# A nanobody against a bacterial SH3b domain

A tyrosine, one residue from the end of the target chain, gives this site its character. Its broad ring shares a strand surface with small and aliphatic side chains, bordered by more polar loops. The target is an SH3b domain-containing protein from Alphaproteobacteria, and the binder is a nanobody. The structures are modelled, and every effect on binding is judged from a predicted interface, not measured.

Target sequence: MQSLPLACLLATTVGIPFASAQQIVVPSNRTTEVETGCLVRGLDPNGDGFLALRSGPGTGYPQIGSLRNGDAAYIKAPPKERWLYVENGAINGRETTFRGWIYDAWCEFYP

Starting nanobody: QVQLQESGGGLVQAGGSLRLSCAASGNPYDLGIMGWYRQAPGKEREFVAAITRNGGTAYADSVKGRFTISRDNAKNTVYLQMNSLKPEDTAVYYCASLFGNYWGQGTQVTVSS

Computed backbone of the complex, before any changes:
Amino acid sequence: MQSLPLACLLATTVGIPFASAQQIVVPSNRTTEVETGCLVRGLDPNGDGFLALRSGPGTGYPQIGSLRNGDAAYIKAPPKERWLYVENGAINGRETTFRGWIYDAWCEFYP
Amino acid sequence: QVQLQESGGGLVQAGGSLRLSCAASGNPYDLGIMGWYRQAPGKEREFVAAITRNGGTAYADSVKGRFTISRDNAKNTVYLQMNSLKPEDTAVYYCASLFGNYWGQGTQVTVSS
Repeated sequence: MQSLPLACLLATTVGIPFASAQQIVVPSNRTTEVETGCLVRGLDPNGDGFLALRSGPGTGYPQIGSLRNGDAAYIKAPPKERWLYVENGAINGRETTFRGWIYDAWCEFYP
Repeated sequence: QVQLQESGGGLVQAGGSLRLSCAASGNPYDLGIMGWYRQAPGKEREFVAAITRNGGTAYADSVKGRFTISRDNAKNTVYLQMNSLKPEDTAVYYCASLFGNYWGQGTQVTVSS
């Protein structure tokens, strides 16, 4: 357990707060000038539903984050088999930087 | 600069209804995705409902079927119709512009049992 009360308090036992070491698949057809996006909705399993943000286009890729109903993300490439590459958006109403892949089933597309 | 002002809050008995309004002013060229959020004392702010420019909607599971978000783009106003209110709906309700990072000051909704 905490072997270093001064330094170890923040150390390995807190786990990894983010998946920064995981490589994110960036599609070759990525664009920087897109106003189309996904407003997340319809997540309803047990009231704790979330949409996995993954490092690549598929359930075989690690989850690196999550979005919930009401969150939104910009879509930056054509879909790959219903997987959407997203960069940045709003989480809990705040503009937030992130990137990854989400499955489109819970998207209300906007504008 | 965009200013958001909520109104319509108040005290209501369980089972009752309220309609909140969020008026935008100060050159709101594009209100984009507008949303309602709420925060009860000692709790984290939580999502309630959102509406896109073209009328697409999203709701938190806890309010779906009871609350309805709508907008009137000509008036730059977003509404939240809250029906079948429960004591757990008690909170300060905030209007927000998702991508502009604009927030209103909030309106209190109190639902007594």

Numbering runs sequentially along each chain, not by an antibody scheme. Substitutions are always in the binder, and each variant is built on and compared with the current lead.

Initially, binder Ile33 in CDR1 and Phe99 in CDR3 lie against that tyrosine, target Tyr110. In CDR2, Ala50, Thr52 and Ala58 cover target Leu39, while the framework meets the loops at target Asn69 and Asn92.

## CDR2 and its neighbours

Changing glycine 56 to alanine and threonine 57 to serine is expected to hurt greatly. Both original residues only graze the target near its Glu108, yet the variant has no reliable docked position. Glycine may allow a backbone shape that alanine resists, though the two substitutions cannot be separated.

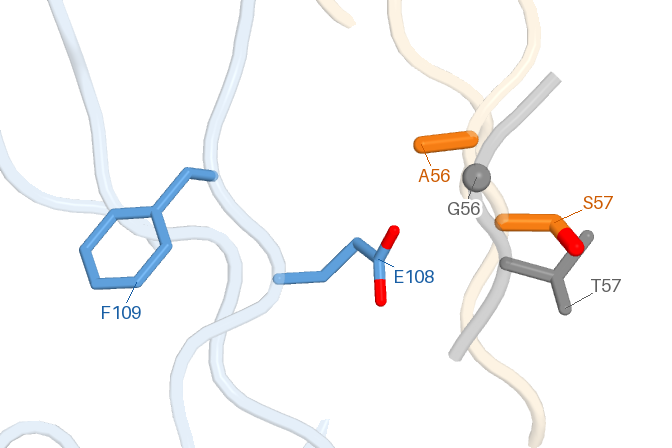
Glycine 56 to alanine and threonine 57 to serine near target Glu108 and Phe109, with old side chains gray, new ones orange and target residues blue. In every panel, a dashed line is a polar contact in that particular model; some don't hold up in repeat predictions, and the text doesn't count them.

The next variant takes isoleucine 33 to valine, asparagine 54 to arginine, glycine 55 to glutamate and tyrosine 59 to aspartate, and is expected to be a stronger binder. Val33 keeps the contact with target Tyr110 and adds target Leu39, suggesting that a compact hydrophobe suits this surface. Arg54 still rests on target Pro111 but loses asparagine's hydrogen bond to its backbone. Positions 55 and 59 have little or no contact before or after. No single substitution can take the credit, and all four enter the current lead.

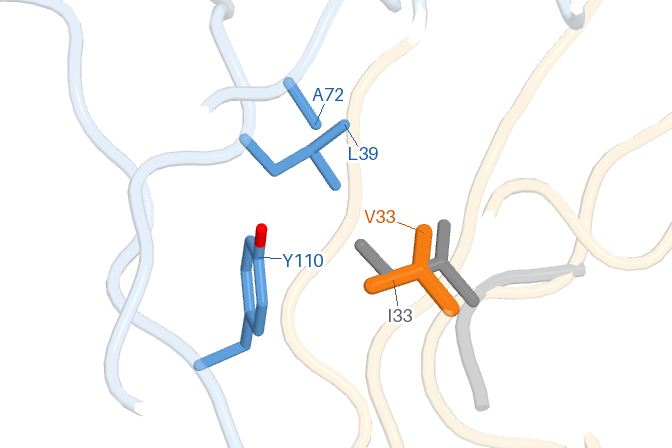
Isoleucine 33 to valine beside target Leu39, Ala72 and Tyr110.

For glycine 56 to serine with alanine 58 to serine, the predicted effect is strongly negative. The methyl group of Ala58 sits against target Leu39 and Arg41, where a hydroxyl might lack a partner. The variant cannot be placed with confidence, and the lost glycine could equally be responsible.

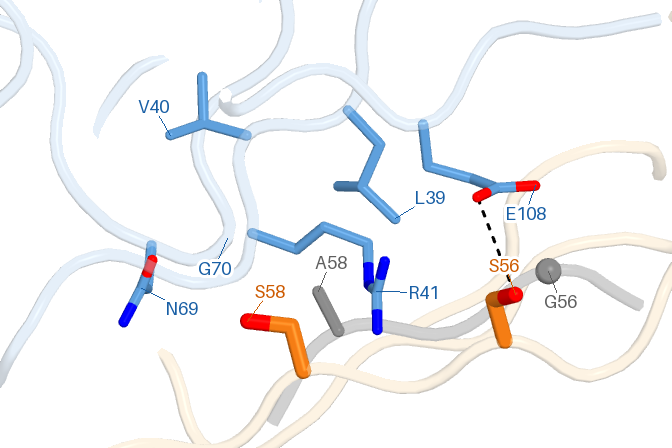
Alanine 58 to serine and glycine 56 to serine, with target Leu39, Arg41 and Glu108.

## CDR3 on the strand surface

Combining arginine 54 to leucine, threonine 57 to lysine, aspartate 59 to serine and phenylalanine 99 to valine is expected to give a much weaker binder, and no convincing complex forms in the model. Phe99 spans target Ala72, Tyr74, Gly89 and Tyr110, a patch that valine is probably too short to cover. The CDR2 substitutions may also contribute.

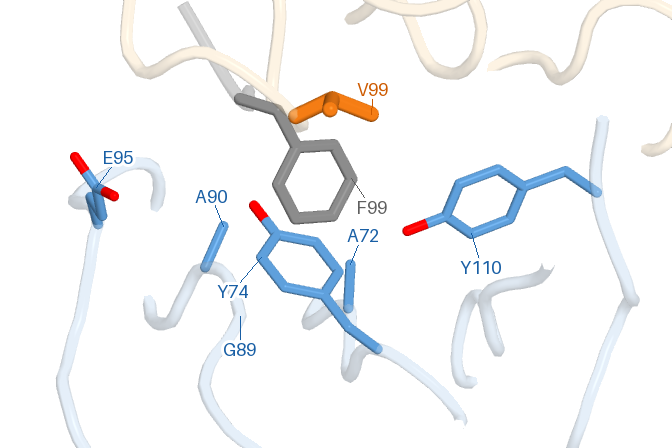
Phenylalanine 99 to valine among target Ala72, Tyr74, Gly89 and Tyr110.

Phenylalanine 99 to tryptophan, paired with glycine 100 to tyrosine, is expected to hurt badly. Large rings replace both the well-seated phenylalanine and a glycine that just brushes target Glu95. The binding mode becomes uncertain, perhaps through crowding or an altered CDR3 shape.

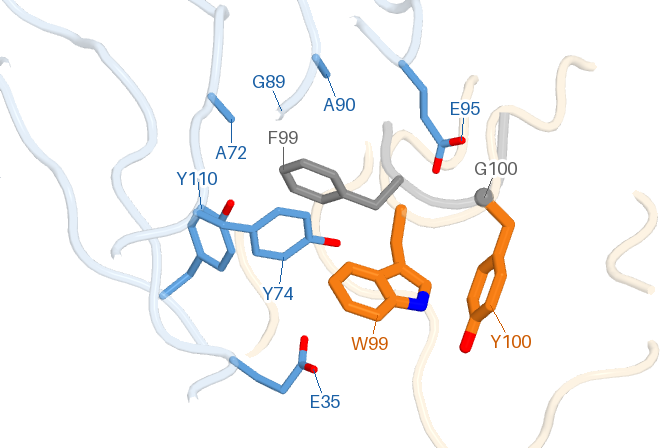
Phenylalanine 99 to tryptophan and glycine 100 to tyrosine, overlaid on the earlier pose near target Tyr74, Glu95 and Tyr110.

## Around target Leu39

With glutamate 55 to glycine, glycine 56 to serine, alanine 58 to serine and aspartate 59 to tyrosine, the predicted effect is large and negative. Positions 55 and 59, which contribute little contact, return to their starting residues. The two serines again accompany an unresolved pose, so suspicion falls on that pair.

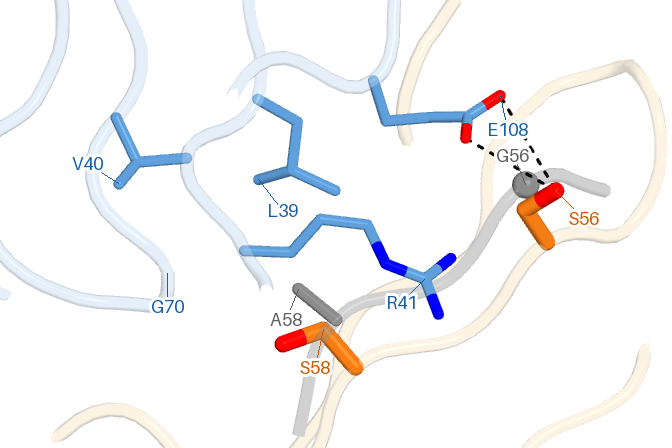
Alanine 58 to serine and glycine 56 to serine beside target Leu39, Arg41 and Glu108.

Alanine 50 to glycine plus threonine 57 to valine is expected to make a weaker binder. Without its methyl group, position 50 goes from packing against target Leu39 to scarcely reaching it. Val57 skims target Arg41 and Glu108 as threonine does, so lost hydrophobic contact is the likelier cause.

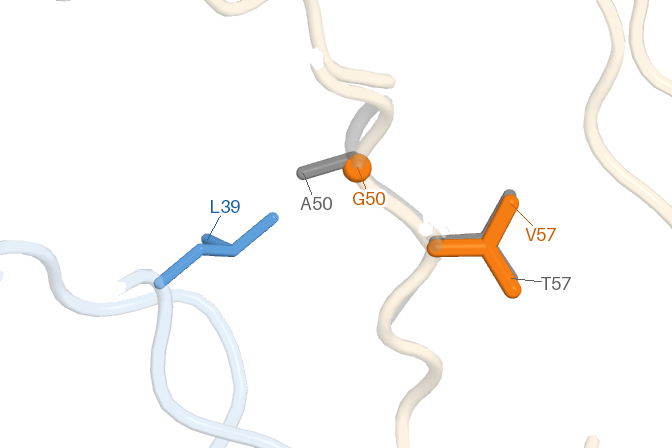
Threonine 57 to valine and alanine 50 to glycine, with target Leu39.

Two serines, from threonine 52 to serine and glycine 100 to serine, are expected to hurt severely. Thr52 bridges target Leu39 and Tyr110, and serine lacks its methyl group. With no dependable pose, that loss cannot be distinguished from a disturbance of CDR3.

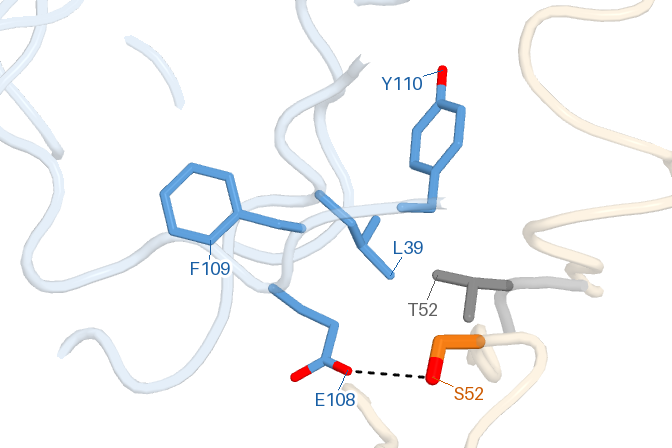
Threonine 52 to serine near target Leu39, Glu108 and Tyr110.

## The target's C-terminus and the adjoining strands

Substituting glycine 32 to isoleucine and leucine 98 to asparagine is expected to help. Ile32 reaches target Pro111, which glycine does not, giving a natural nonpolar pairing. Asn98 gives up leucine's contact with target Ala90.

The wider interface also shifts. Binder Phe99 gains target Leu39 and leaves target Tyr74, and the backbones of binder Arg45 and Phe47 hydrogen-bond to target Asn92. Binder Tyr37 loses its hydrogen bond to target Gly93, and binder Arg54 loosens from target Pro111. Either substitution could drive the gain, and both join the current lead.

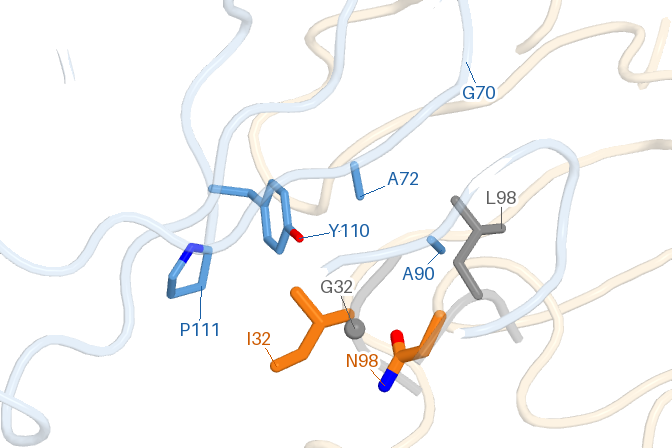
Leucine 98 to asparagine and glycine 32 to isoleucine, with target Ala90, Tyr110 and Pro111.

The variant with threonine 52 to leucine and glycine 100 to alanine is expected to be a far weaker binder, and its placement is unclear. Thr52 now rests on target Tyr110, while Gly100 grazes target Gly93. Position 52 may need threonine's particular shape, but both of its replacements come with the loss of Gly100, which could explain both results.

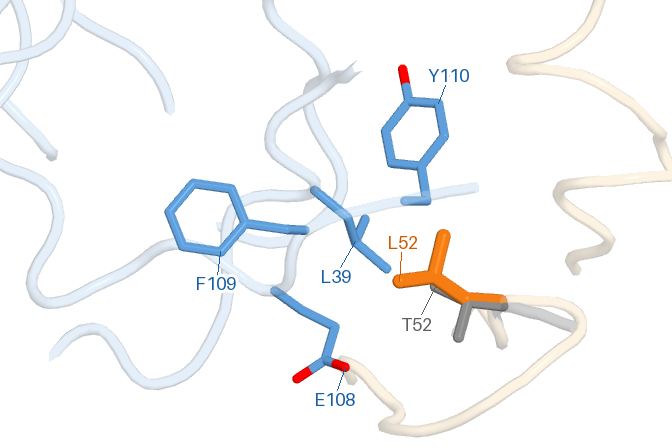
Threonine 52 to leucine, overlaid on the earlier pose beside target Leu39 and Tyr110.

Glycine 56 to asparagine, threonine 57 to isoleucine, phenylalanine 99 to isoleucine and glycine 100 to serine together have a strongly negative predicted effect. The model finds no settled arrangement. Isoleucine is hydrophobic but lacks the flat ring that lies across target Leu39, Ala72, Ala90 and Tyr110, and two potentially structural glycines disappear as well.

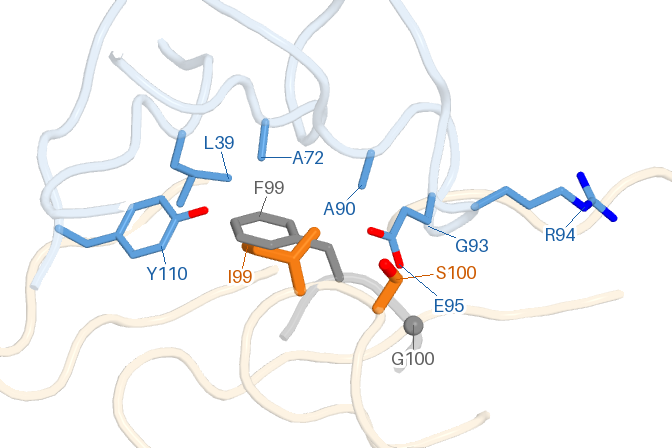
Phenylalanine 99 to isoleucine and glycine 100 to serine, with target Leu39, Ala72, Gly93 and Tyr110.

## The centre of the site and its rim

Arginine 54 to valine with alanine 58 to isoleucine is expected to hurt considerably, leaving no trustworthy pose. Arg54 has only a glancing contact with target Pro111, whereas Ala58 fits against target Leu39 and Arg41. Since isoleucine is nonpolar, size may be the difficulty at 58.

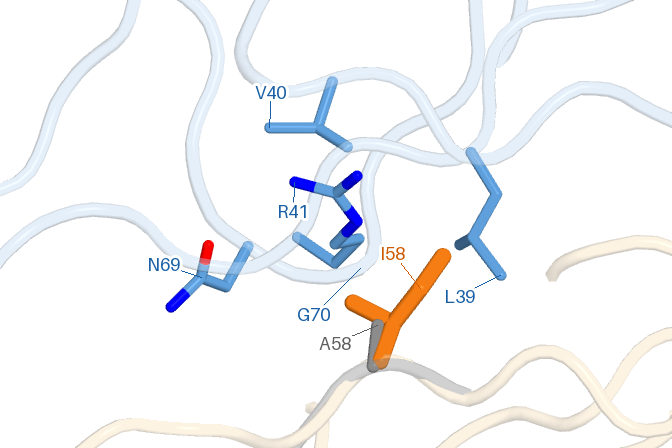
Alanine 58 to isoleucine, overlaid on the earlier pose near target Leu39, Arg41 and Asn69.

Arginine 54 to histidine and asparagine 101 to lysine yield what is expected to be a stronger binder. His54 brushes target Pro111 just as arginine does, and Lys101 drops asparagine's faint contact with target Glu95. The contacts do not explain the gain. This variant becomes the current lead.

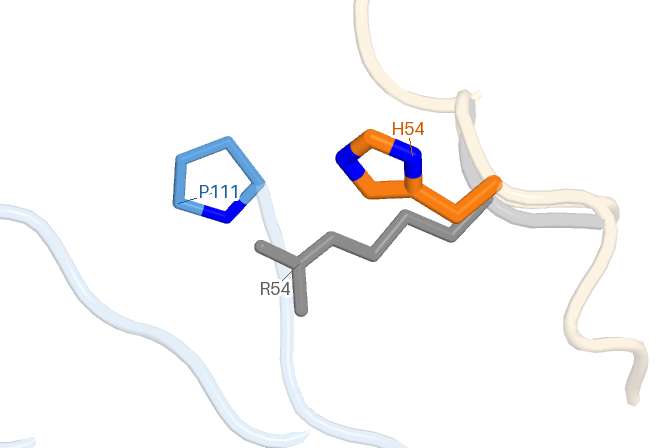
Arginine 54 to histidine beside target Pro111.

The predicted effect of alanine 58 to histidine and phenylalanine 99 to tyrosine is sharply negative, with no credible docking. One puts a ring in alanine's place against target Leu39 and Arg41. The other brings a hydroxyl to the largely nonpolar patch around target Ala72. Either could spoil a close fit.

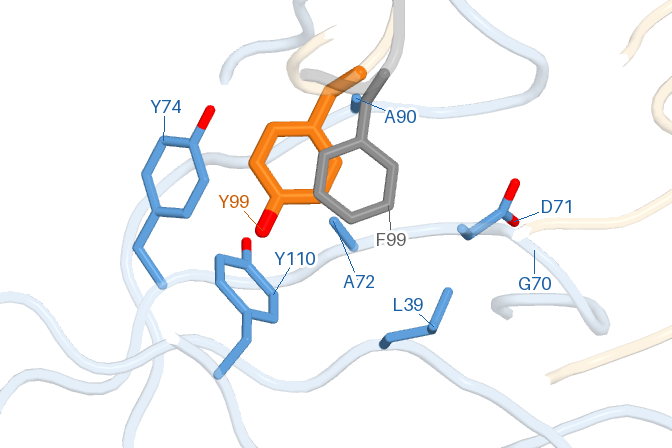
Phenylalanine 99 to tyrosine, overlaid on the earlier pose among target Leu39, Ala72, Ala90 and Tyr110.

A much weaker binder is also expected from leucine 31 to phenylalanine with alanine 58 to asparagine. The complex is poorly defined. Leu31 makes no lasting target contact, so the likelier cause is again a side chain larger than alanine beside target Leu39 and Arg41.

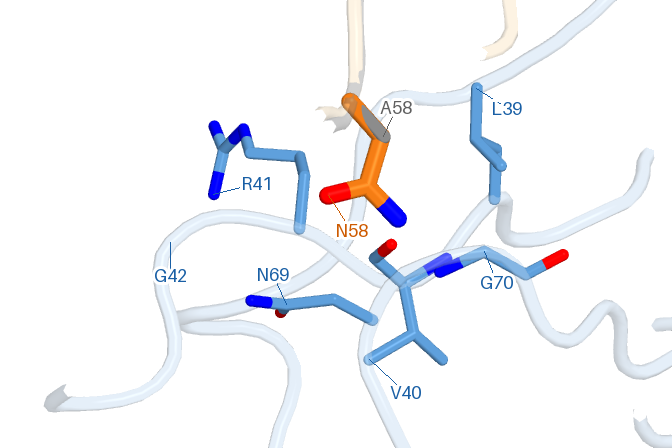
Alanine 58 to asparagine, overlaid on the earlier pose near target Leu39, Arg41 and Asn69.

Aspartate 59 to histidine with phenylalanine 99 to methionine is expected to hurt a great deal, and the pose is again unreliable. Asp59 now hydrogen-bonds to target Asn69 through its backbone, which histidine could in principle do too. More plausibly, flexible methionine cannot match the ring's fit between target Leu39 and Tyr110.

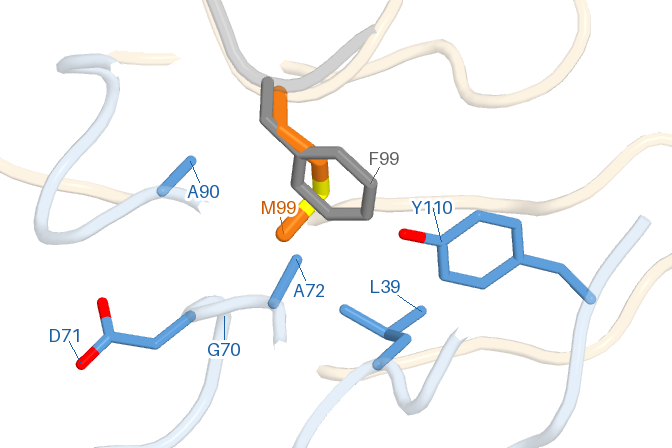
Phenylalanine 99 to methionine, overlaid on the earlier pose with target Leu39, Ala72, Ala90 and Tyr110.

## The flanking CDR1 and CDR2 contacts

For isoleucine 32 to methionine and aspartate 59 to serine, the predicted effect is about neutral. Met32 keeps target Pro111 and adds target Tyr110, while Ser59 loses the backbone hydrogen bond to target Asn69. These changes may cancel or may both be minor, and the current lead stays.

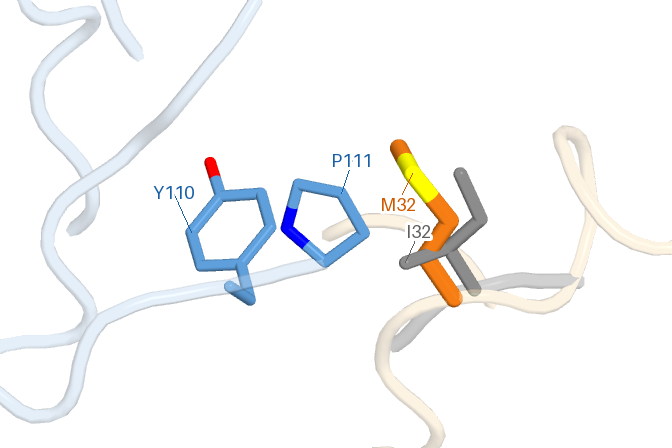
Isoleucine 32 to methionine beside target Tyr110 and Pro111.

Histidine 54 to glycine with aspartate 59 to tyrosine is expected to make little difference, and is not carried forward. Gly54 loses a marginal contact with target Pro111. Tyr59 preserves the hydrogen bond to target Asn69, as a backbone interaction can across very different side chains.

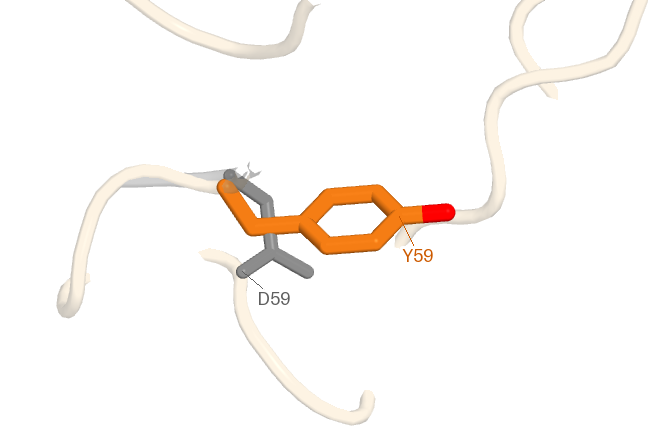
Aspartate 59 to tyrosine, with no target residue close enough to draw.

Histidine 54 to tyrosine and threonine 57 to glycine have a large negative predicted effect. Tyr54 makes no persistent contact, Gly57 only skims target Leu39 and Arg41, and binder Ala50 no longer packs against target Leu39. Thr57 may help hold CDR2 in register, although the tyrosine could share the blame.

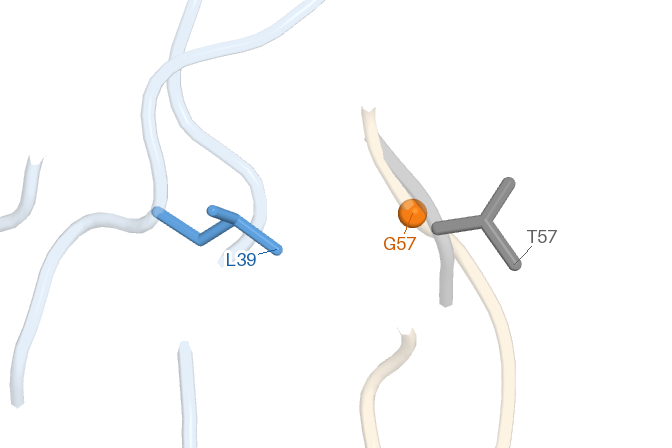
Threonine 57 to glycine near target Leu39.

## What this target asks of a binder

The best design overall is the lead completed by His54 and Lys101, which also carries Ile32, Val33, Glu55, Asp59 and Asn98. Its interface is confidently modelled, and it is expected to be a far stronger binder than the start.

Final nanobody: QVQLQESGGGLVQAGGSLRLSCAASGNPYDLIVMGWYRQAPGKEREFVAAITRHEGTADADSVKGRFTISRDNAKNTVYLQMNSLKPEDTAVYYCASNFGKYWGQGTQVTVSS

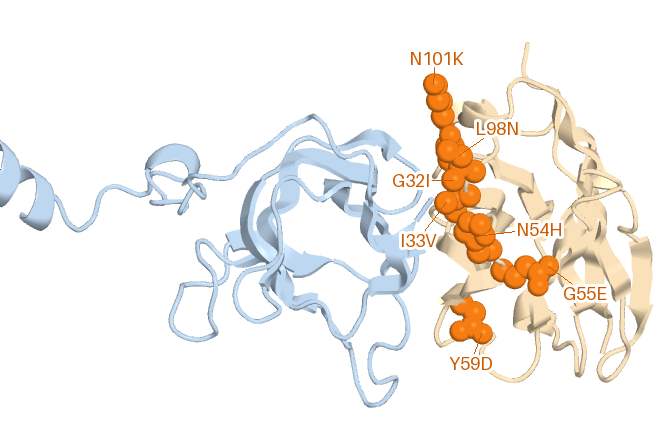
The final complex, with the target pale blue, the binder pale orange and side chains that differ from the start as orange spheres.

The predictions favor a closely fitted, mostly nonpolar centre. Binder Phe99 covers target Leu39, Ala72, Ala90 and Tyr110. Small alanines at binder positions 50 and 58 meet target Leu39, compact Val33 and Thr52 meet target Tyr110, and isoleucine or methionine at 32 reaches target Pro111.

The framework, never varied here, supplies much of the rest. Binder Tyr37 and Trp103 lie on target Gly93, and the backbones of binder Arg45 and Phe47 bond to target Asn92, although that arginine sits near the like charge of target Arg94. Binder Asp61 and the backbone at 59 hydrogen-bond to target Asn69. Positions 54 and 59 accept some variety.

The predictions argue against replacing binder Phe99, enlarging Ala58, trimming Ala50, or disturbing Thr52, Thr57, Gly56 and Gly100. Each warning rests on combined substitutions, but together they favor preserving the central fit and the loop residues that appear to support it.